# Substitutions in a minibinder against the 3-isopropylmalate dehydratase small subunit

The target was the small subunit of 3-isopropylmalate dehydratase, an enzyme of leucine biosynthesis.

Target sequence: MGKIFRFGDDVNTDEIIPGRYNVTTDPKALAEHCFFEVRPDFSKTVKTGDFIVAGENFGCGSSREHAPIAIKASGVKAVIAKSFARIFYRNCINIGLPIMISDELYDLVQDGEEIEVNLKEGRINILKTGKDIRSQGFPEFILKIIDAGGIVNFLKNHDIGELEDGI

Starting minibinder, 87 residues: QFLSEEELEEMEELLEETEEDISEAREKGDKKLEKKAKKKGYKRLHKVLRFIKKAFKRMEGIPWGDEDHMIYLRGGDIIVDILFTLK

Here is the predicted structure of the unmutated complex.
């Protein structure tokens, strides 16, 4: 269970983390400035287990990993959007930031409302209404990478052949 | 560094070759060609993994700096991109 931070369409990577903070890879520093220019209270109000809910094309713009690192380090449990920019989507998988695609959720919730999410089953429950919706499912190999906390973390303990079966 | 710039360039070339082979097969709608392209793509994936394995051995016992962490993430991105391409 967690609260949603609702954003719109075309949230770009500079909005997620201003380019001037790209001088570091320190997760704490990046999280502290996550959404600093467009939602300056985000880093002060987000709690571990909270969610980002967005419209179309989340993570557009530059391909830098600083944006998904900032979001993951803030304690966000998952980003749920109608769609993601392709490179941002892949960067999230690489570092193990959970993401979900949902055509419905954005239009069914308001900022600050609470949801429960089962990433493995692709299920979202909206606590205010009790409504249960389904996200677009992920290939099993993506779920394995996310569960491991990223592709390189996965490879420390697993063989790549474990992913080939899920393709 | 975790991966040299030369190593990263070779890994990126392997990704591009995989993307090209798969894209061509899918545009033609040729399932036999696509199966062949995927088999080649898996061979390229194993080459990329050898670069990662060597990089981990090189860094054994060495403290990582910020640049090493970013290069590590770039390497992971290439692996994930190849996996998505082979999907």
């Amino acid at each position: 269970m967690g609260k949603i931070f609702r954003f719109g369409d075309d949230v770009n990577t500079d909005e997620i983390i201003p380019g001037r903070y790209n001088v570091t890879t320190d997760p704490k520093a990046l999280a502290e400035h996550c959404f600093f220019e467009v939602r300056p209270d985000f880093s002060k109000t987000v709690k571990t287990g909270d969610f980002i809910v967005a419209g179309e094309n989340f993570g557009c713009g530059s391909s830098r990993e600083h944006a998904p690192i900032a979001i993951k380090a803030s304690g966000v449990k998952a980003v749920i959007a109608k769609s993601f920019a392709r490179i941002f989507y892949r960067n999230c998988i690489n570092i193990g930031l959970p993401i979900m695609i949902s055509d419905e959720l954005y239009d069914l919730v308001q900022d600050g409302e609470e949801i429960e999410v089962n990433l493995k089953e692709g299920r979202i429950n909206i606590l205010k209404t009790g409504k249960d919706i389904r996200s677009q499912g992920f290939p099993e190999f993506i779920l394995k990478i996310i569960d491991a906390g990223g592709i390189v973390n996965f490879l420390k303990n697993h063989d790549i052949g474990e992913l080939e079966d899920g393709i | 560094q975790f991966l040299s710039e030369e190593e990263l360039e070779e890994m990126e070339e392997l990704l591009e070759e995989t993307e090209e082979d798969i894209s061509e097969a899918r545009e033609k709608g040729d399932k036999k060609l696509e199966k062949k392209a995927k088999k080649k793509g898996y061979k390229r994936l194993h080459k990329v993994l050898r670069f990662i394995k060597k990089a981990f051995k090189r860094m054994e016992g060495i403290p990582w700096g910020d640049e090493d962490h970013m290069i590590y993430l770039r390497g992971g991105d290439i692996i994930v991109d190849i996996l998505f391409t082979l999907k």

The site on the target took in helical residues around Glu65, from Tyr89 to Ile95 and from Phe141 to Leu163, together with the loop around Thr25 and the tail ending at Ile167. All structures and binding outcomes described here were computed, and none was measured. Each round was compared with the baseline, the best design up to that point.

## Round 1: Asp66→Leu

Asp66→Leu, in binder helix 3, ranked worse than the starting design. It exchanged a carboxylate for a hydrophobic side chain, but neither design could be placed reliably on the target, so no contact explained the loss. Asp66 stayed.

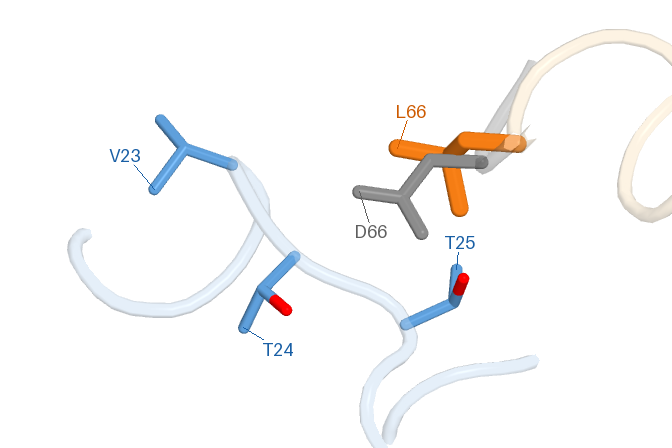
Asp66→Leu near target Val23, Thr24 and Thr25, with the old side chain in gray, the new one in orange and target residues in blue. Only one of the repeated predictions is pictured each time, with dashes for its possible hydrogen bonds; a bond that most other predictions lack is treated as absent in the text.

## Round 2: Asp81→Asn

With Asp81→Asn, also in helix 3, predicted binding was essentially unchanged. The new amide formed a hydrogen bond to target Arg90, although the uncertain placement of the starting design left nothing to compare it with. The baseline stayed as it was.

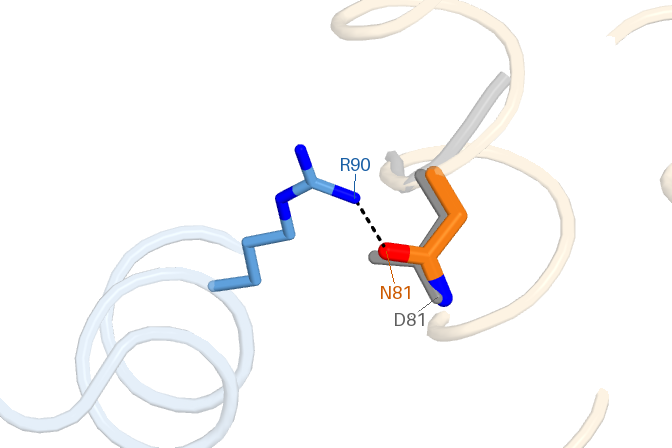
Asp81→Asn beside target Arg90.

## Round 3: Asp77→Ser

Asp77→Ser ranked about level with the baseline. Replacing this helix 3 charge with a small hydroxyl side chain still left the binder without a well-defined position, and the substitution was not kept.

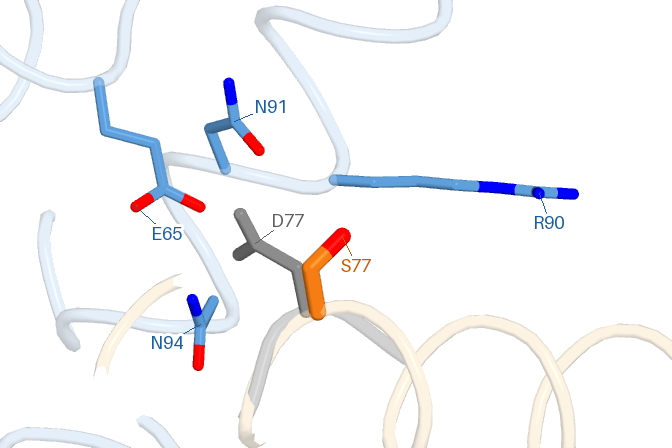
Asp77→Ser with target Glu65, Arg90, Asn91 and Asn94.

## Round 4: Phe56→Leu

Phe56→Leu, in helix 2, made predicted binding stronger. The binder now took up a definite position, with its Leu56 against target Val152. Leucine kept the hydrophobic character with less bulk, which may have let the helix settle where a rigid ring fitted poorly. This variant became the baseline.

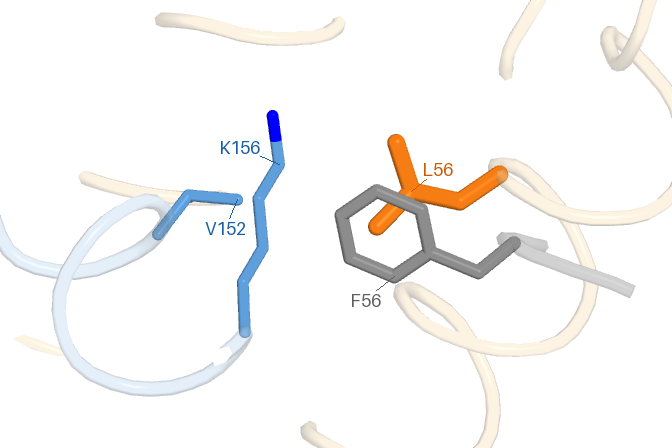
Phe56→Leu with target Val152 and Lys156.

## Round 5: Val80→Glu

Val80→Glu ranked far worse. In the baseline, this helix 3 valine nestled among target Arg90, Ile93, Asn94 and Ile151, whereas the glutamate variant could no longer be docked with confidence. Burying a carboxylate beside two isoleucines probably cost more than the nearby arginine could repay. Valine was retained.

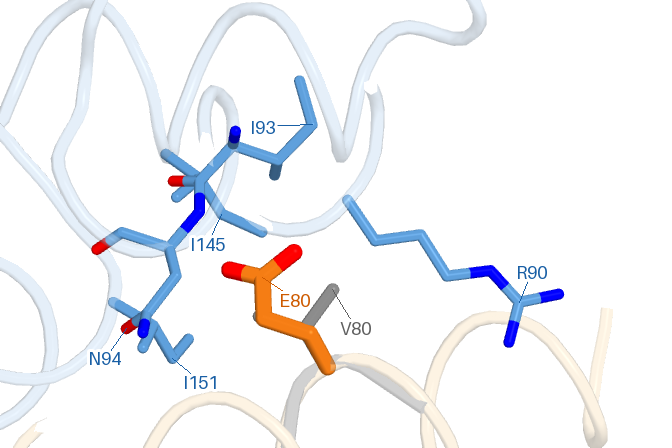
Val80→Glu, superimposed on the baseline pose, with target Arg90, Ile93, Asn94, Ile145 and Ile151.

## Round 6: Met70→Asp

Predicted binding was weaker with Met70→Asp in helix 3. The methionine had rested against target Thr25 and His66. Aspartate instead formed a salt bridge with target Arg64, but also came close to the like charge of Glu65. Elsewhere, binder Ile52 gained contact with target Leu155, while binder Asp66 lost its hydrogen bond to the Thr25 backbone and binder Val80 parted from target Arg90 and Ile151. The salt bridge apparently did not cover these losses, and the baseline stood.

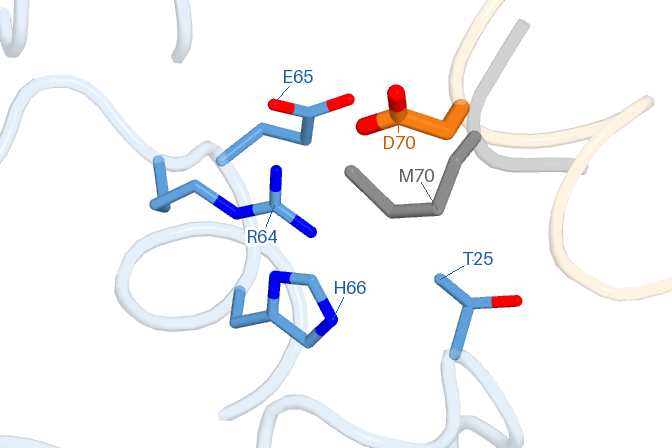
Met70→Asp with target Thr25, Arg64, Glu65 and His66.

## Round 7: Gly76→Asn + Leu83→Trp + Phe84→Tyr

The helix 3 combination Gly76→Asn + Leu83→Trp + Phe84→Tyr ranked far worse and was dropped. Binder Gly76 had only grazed target Asn94, Ile151 and Val152, and binder Leu83 had lightly brushed a hydrophobic patch including Phe141 and Leu163. Binder Phe84 had sat against target Tyr89, Arg90, Ile93 and Ile142. With all three enlarged, no reliable complex emerged. Crowding was a plausible cause, though it could not be assigned to any one substitution.

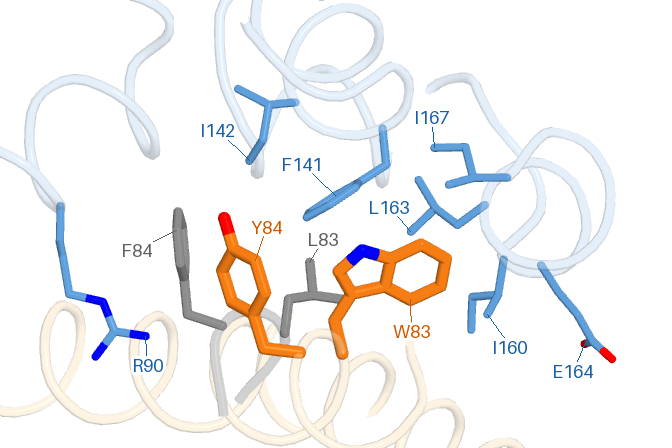
Leu83→Trp + Phe84→Tyr with target residues including Arg90, Phe141, Ile142 and Leu163.

## Round 8: Met70→Ser

Met70→Ser weakened predicted binding. Serine made a hydrogen bond to target Glu65 but gave up the methionine's contacts with Thr25 and His66, and binder Asp66 lost its contact with target Thr24 and its bond to the Thr25 backbone. An unfavorable approach of binder Asp77 to target Glu65 also disappeared, without rescuing the variant. Together with the aspartate result, this suggested that methionine's nonpolar reach was worth more than a short polar contact. Met70 stayed.

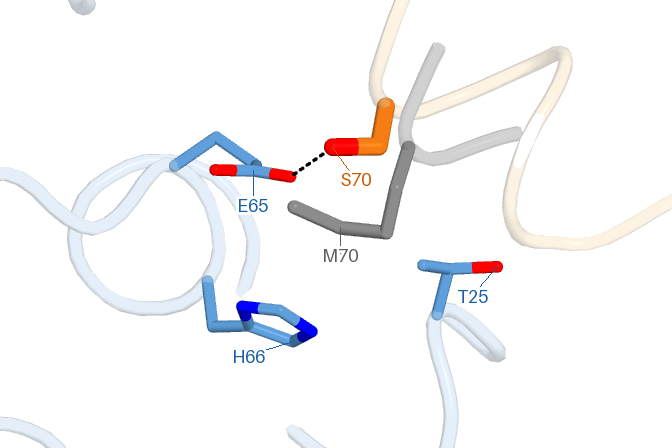
Met70→Ser with target Thr25, Glu65 and His66.

## Round 9: Tyr42→Ile + Asp77→Leu + Lys87→Asn

Together, Tyr42→Ile + Asp77→Leu + Lys87→Asn ranked better. Binder Asp77 had hydrogen-bonded to target Asn94 while lying near the negative charge of Glu65. Leucine removed that repulsion, lay against target Arg90, Asn91 and Asn94, and bonded to Asn94 through its own backbone.

In helix 2, Tyr42 had touched target Glu164, whereas Ile42 met Ile167, which binder Lys38 and Leu86 now also reached. In the binder's terminal loop, Asn87 kept the contact with target Phe141 but lost the lysine's salt bridge to Asp165 and its hydrogen bond to the Leu163 backbone.

Since serine at position 77 had changed little in the starting design, added nonpolar contact may have mattered beyond charge removal, but the individual contributions could not be separated. All three substitutions were carried forward.

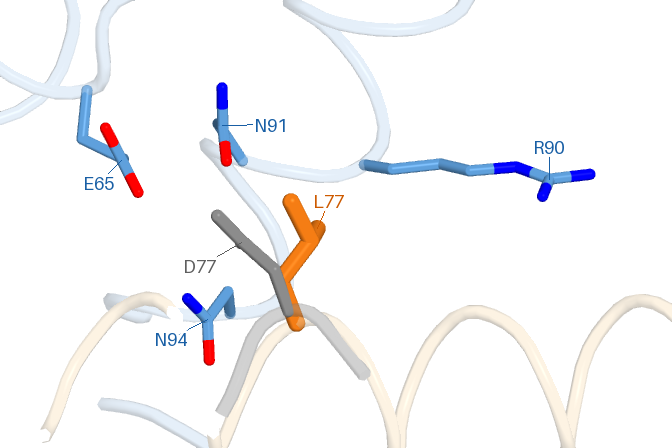
Asp77→Leu with target Glu65, Arg90, Asn91 and Asn94.

## Round 10: Asp66→Gln + Leu73→Arg + Asn87→Val

Asp66→Gln + Leu73→Arg + Asn87→Val gave weaker predicted binding. Binder Asp66 had touched target Thr24 and hydrogen-bonded to both the backbone and side chain of Thr25, while glutamine found no lasting partner. In helix 3, Arg73 stayed against target Glu65 but lacked the backbone hydrogen bond that Leu73 had made to Asn94. Binder Val87 touched target Pro139 as well as Phe141.

Binder Met70 also came away from target Thr25 and His66, and binder Lys38 from Ile167. Loosening around the target's Thr25 loop seemed a likely contributor, and none of the three substitutions was kept.

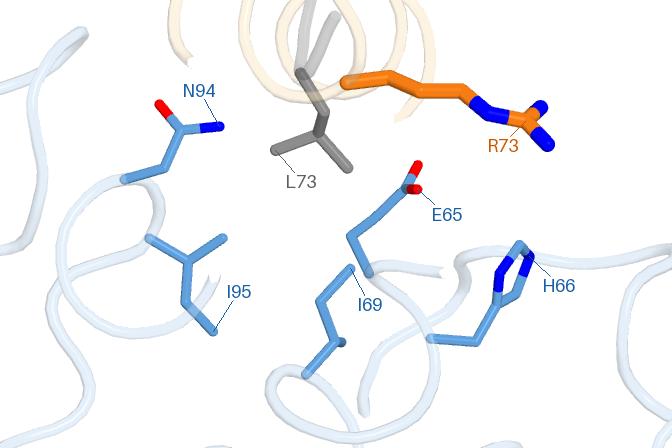
Leu73→Arg with target Glu65, His66, Ile69, Asn94 and Ile95.

## Round 11: Leu49→Ala

Predicted binding became much stronger with Leu49→Ala in helix 2. Alanine touched the same target residues as leucine, Leu155 and Ile160, and the gains appeared nearby: binder Ile42 reached target Glu164, and binder Ile52 reached Val152 and Leu155. The leucine had probably propped the helix away from the surface, so that a methyl group allowed its neighbors to close in. This became the baseline.

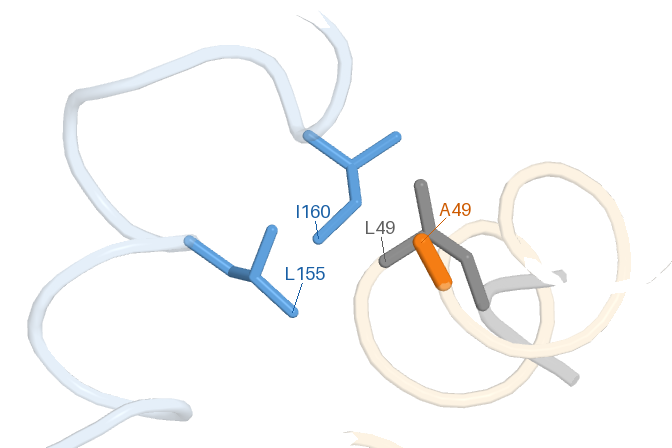
Leu49→Ala with target Leu155 and Ile160.

## Round 12: Phe84→Glu

Phe84→Glu ranked far below the baseline. The ring had been surrounded by target Tyr89, Arg90, Ile93, Phe141 and Ile142. Glutamate offered only a hydrogen bond to Tyr89, and binder Val80 lost contact with target Arg90. As at position 80, a charge appeared poorly suited to a largely hydrophobic setting, even with an arginine close by. Phe84 was retained.

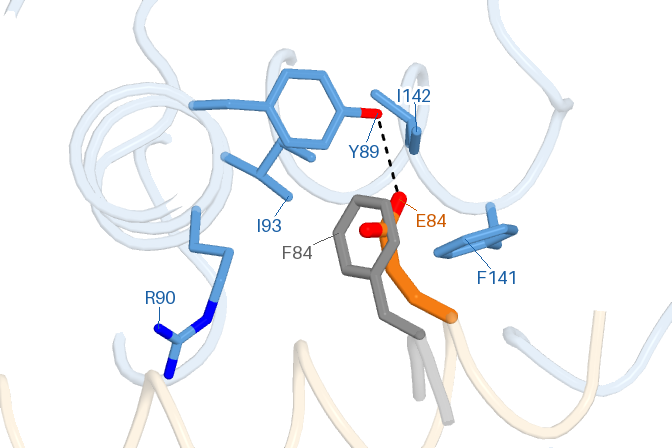
Phe84→Glu with target Tyr89, Arg90, Ile93, Phe141 and Ile142.

## Round 13: His46→Leu + Ile79→Leu

The pair His46→Leu + Ile79→Leu ranked worse and was set aside. In helix 2, His46 had leaned on target Ile160 and hydrogen-bonded to Glu164, but leucine scarcely reached either. In helix 3, Leu79 added target Leu155 and Ile160 to the existing Ile151 contact, while binder Lys38 and Ile42 both lost Ile167. The missing hydrogen bond or a nudge to helix 2 from the reshaped residue 79 could have been responsible.

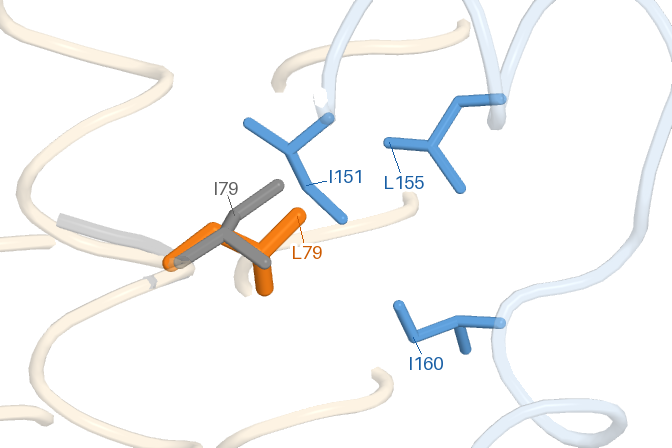
Ile79→Leu with target Ile151, Leu155 and Ile160.

## Round 14: Leu83→Tyr + Leu86→Tyr

With Leu83→Tyr + Leu86→Tyr, at the end of helix 3, predicted binding was much weaker. Binder Tyr83 kept the leucine's contacts with target Phe141 and Leu163, adding Gly166, Ile167 and a hydrogen bond to the Leu163 backbone. Binder Tyr86 touched Ile167 as leucine had. However, binder Val80 lost target Ile151, and binder Phe84 lost Phe141 and Ile142. The larger rings may have gained their contacts by lifting the central residues out of place. Both leucines stayed.

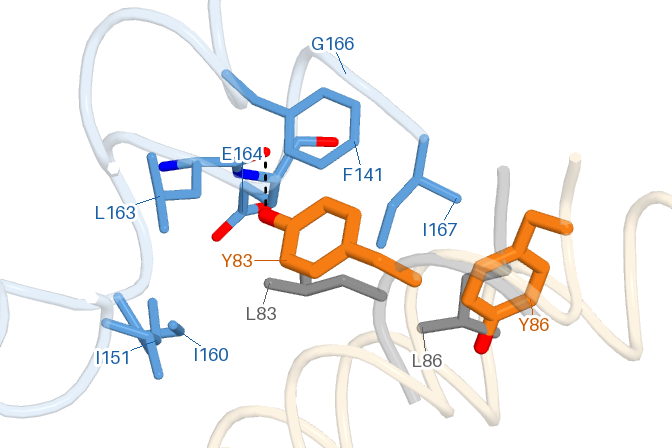
Leu83→Tyr + Leu86→Tyr with target residues including Phe141, Leu163, Gly166 and Ile167.

## Round 15: Leu73→Ala + Val80→His

Leu73→Ala + Val80→His ranked far worse, leaving the baseline unchanged. Binder Ala73 still touched target Glu65 but lost the backbone hydrogen bond to Asn94. Binder His80 kept target Arg90 and Ile93 while losing Asn94 and Ile151. Binder Met70 and Leu77 also lost their packing against target His66 and Asn94, respectively, and binder Tyr72 its hydrogen bond to Asn153. As with glutamate, a larger polar residue probably fitted position 80 poorly, although the alanine may have shared the blame.

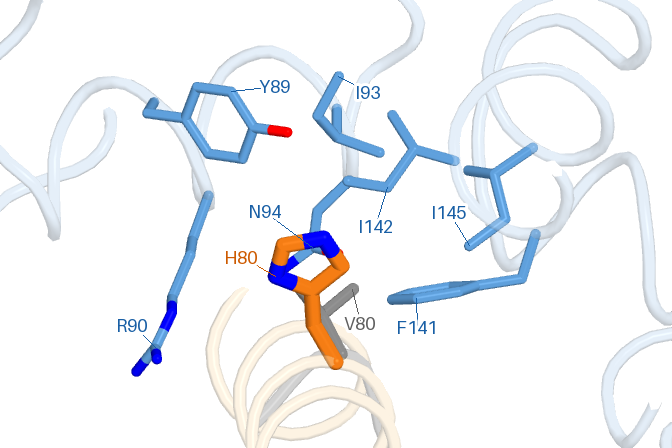
Val80→His with target residues including Arg90, Ile93, Asn94 and Ile145.

## Round 16: Tyr72→Ala + Asp81→Asn

Tyr72→Ala + Asp81→Asn, both in helix 3, strengthened predicted binding and were kept. Binder Tyr72 had lain against target Val152 and hydrogen-bonded to Asn153, whereas alanine only skimmed Val152. At binder position 81, a salt bridge to target Arg90 became a hydrogen bond. Binder Leu56 gained target Leu155, while binder Ile52 and Leu77 lost their packing against Val152 and Asn94, respectively.

These contacts did not readily explain the improvement. Asp81→Asn alone had been neutral, but in a different background, so the credit could not simply go to the alanine.

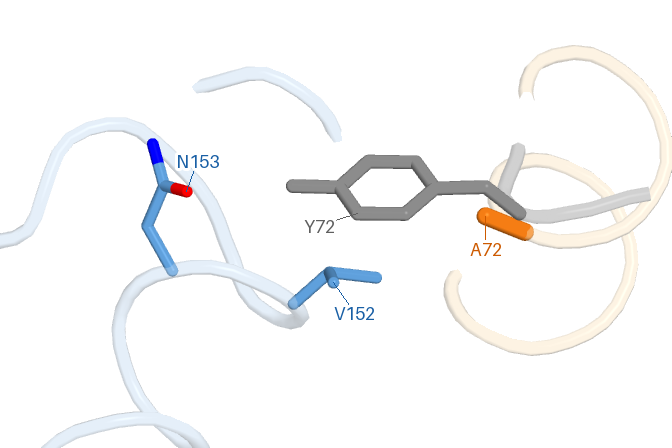
Tyr72→Ala with target Val152 and Asn153.

## The final design and what the target favored

The best design came from round 16 and carried Tyr42→Ile + Leu49→Ala + Phe56→Leu + Tyr72→Ala + Asp77→Leu + Asp81→Asn + Lys87→Asn. It ranked far better than the start, with a confidently predicted interface built on helices 2 and 3.

Final sequence: QFLSEEELEEMEELLEETEEDISEAREKGDKKLEKKAKKKGIKRLHKVARFIKKALKRMEGIPWGDEDHMIALRGGLIIVNILFTLN

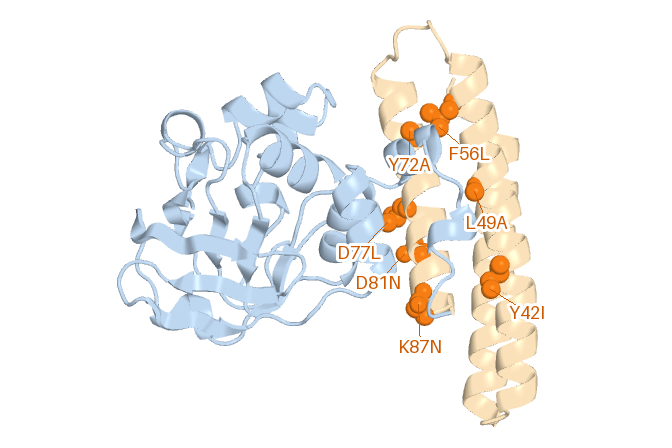
The final complex, with the target in pale blue, the binder in pale orange and side chains that differ from the start as orange spheres.

The predictions favored a hydrophobic center on binder helix 3, with a compact Val80 against target Ile93 and Ile151 and an aromatic Phe84 among Tyr89, Ile93, Phe141 and Ile142. Beside them, the best design presented a nonpolar Leu77 and a neutral Asn81 to target Arg90. Toward the other end of that helix, the preference was for a long nonpolar Met70 against target Thr25 and His66. Binder Asp66, bonded to Thr25, and Leu73, against Glu65, also appeared useful, although Leu73 was changed only in combinations.

On binder helix 2, smaller nonpolar side chains were preferred: alanine over leucine at 49, facing target Leu155 and Ile160, and leucine over phenylalanine at 56, facing Val152. Binder Ile42 and His46 engaged the target's tail, with the histidine supplying a hydrogen bond to Glu164.

The predictions disfavored glutamate at binder positions 80 and 84, short polar residues at 70, and combinations that placed a large aromatic at 83. A new hydrogen bond or salt bridge did not rescue those variants in which the packing of binder Met70, Val80 or Phe84 had been disturbed.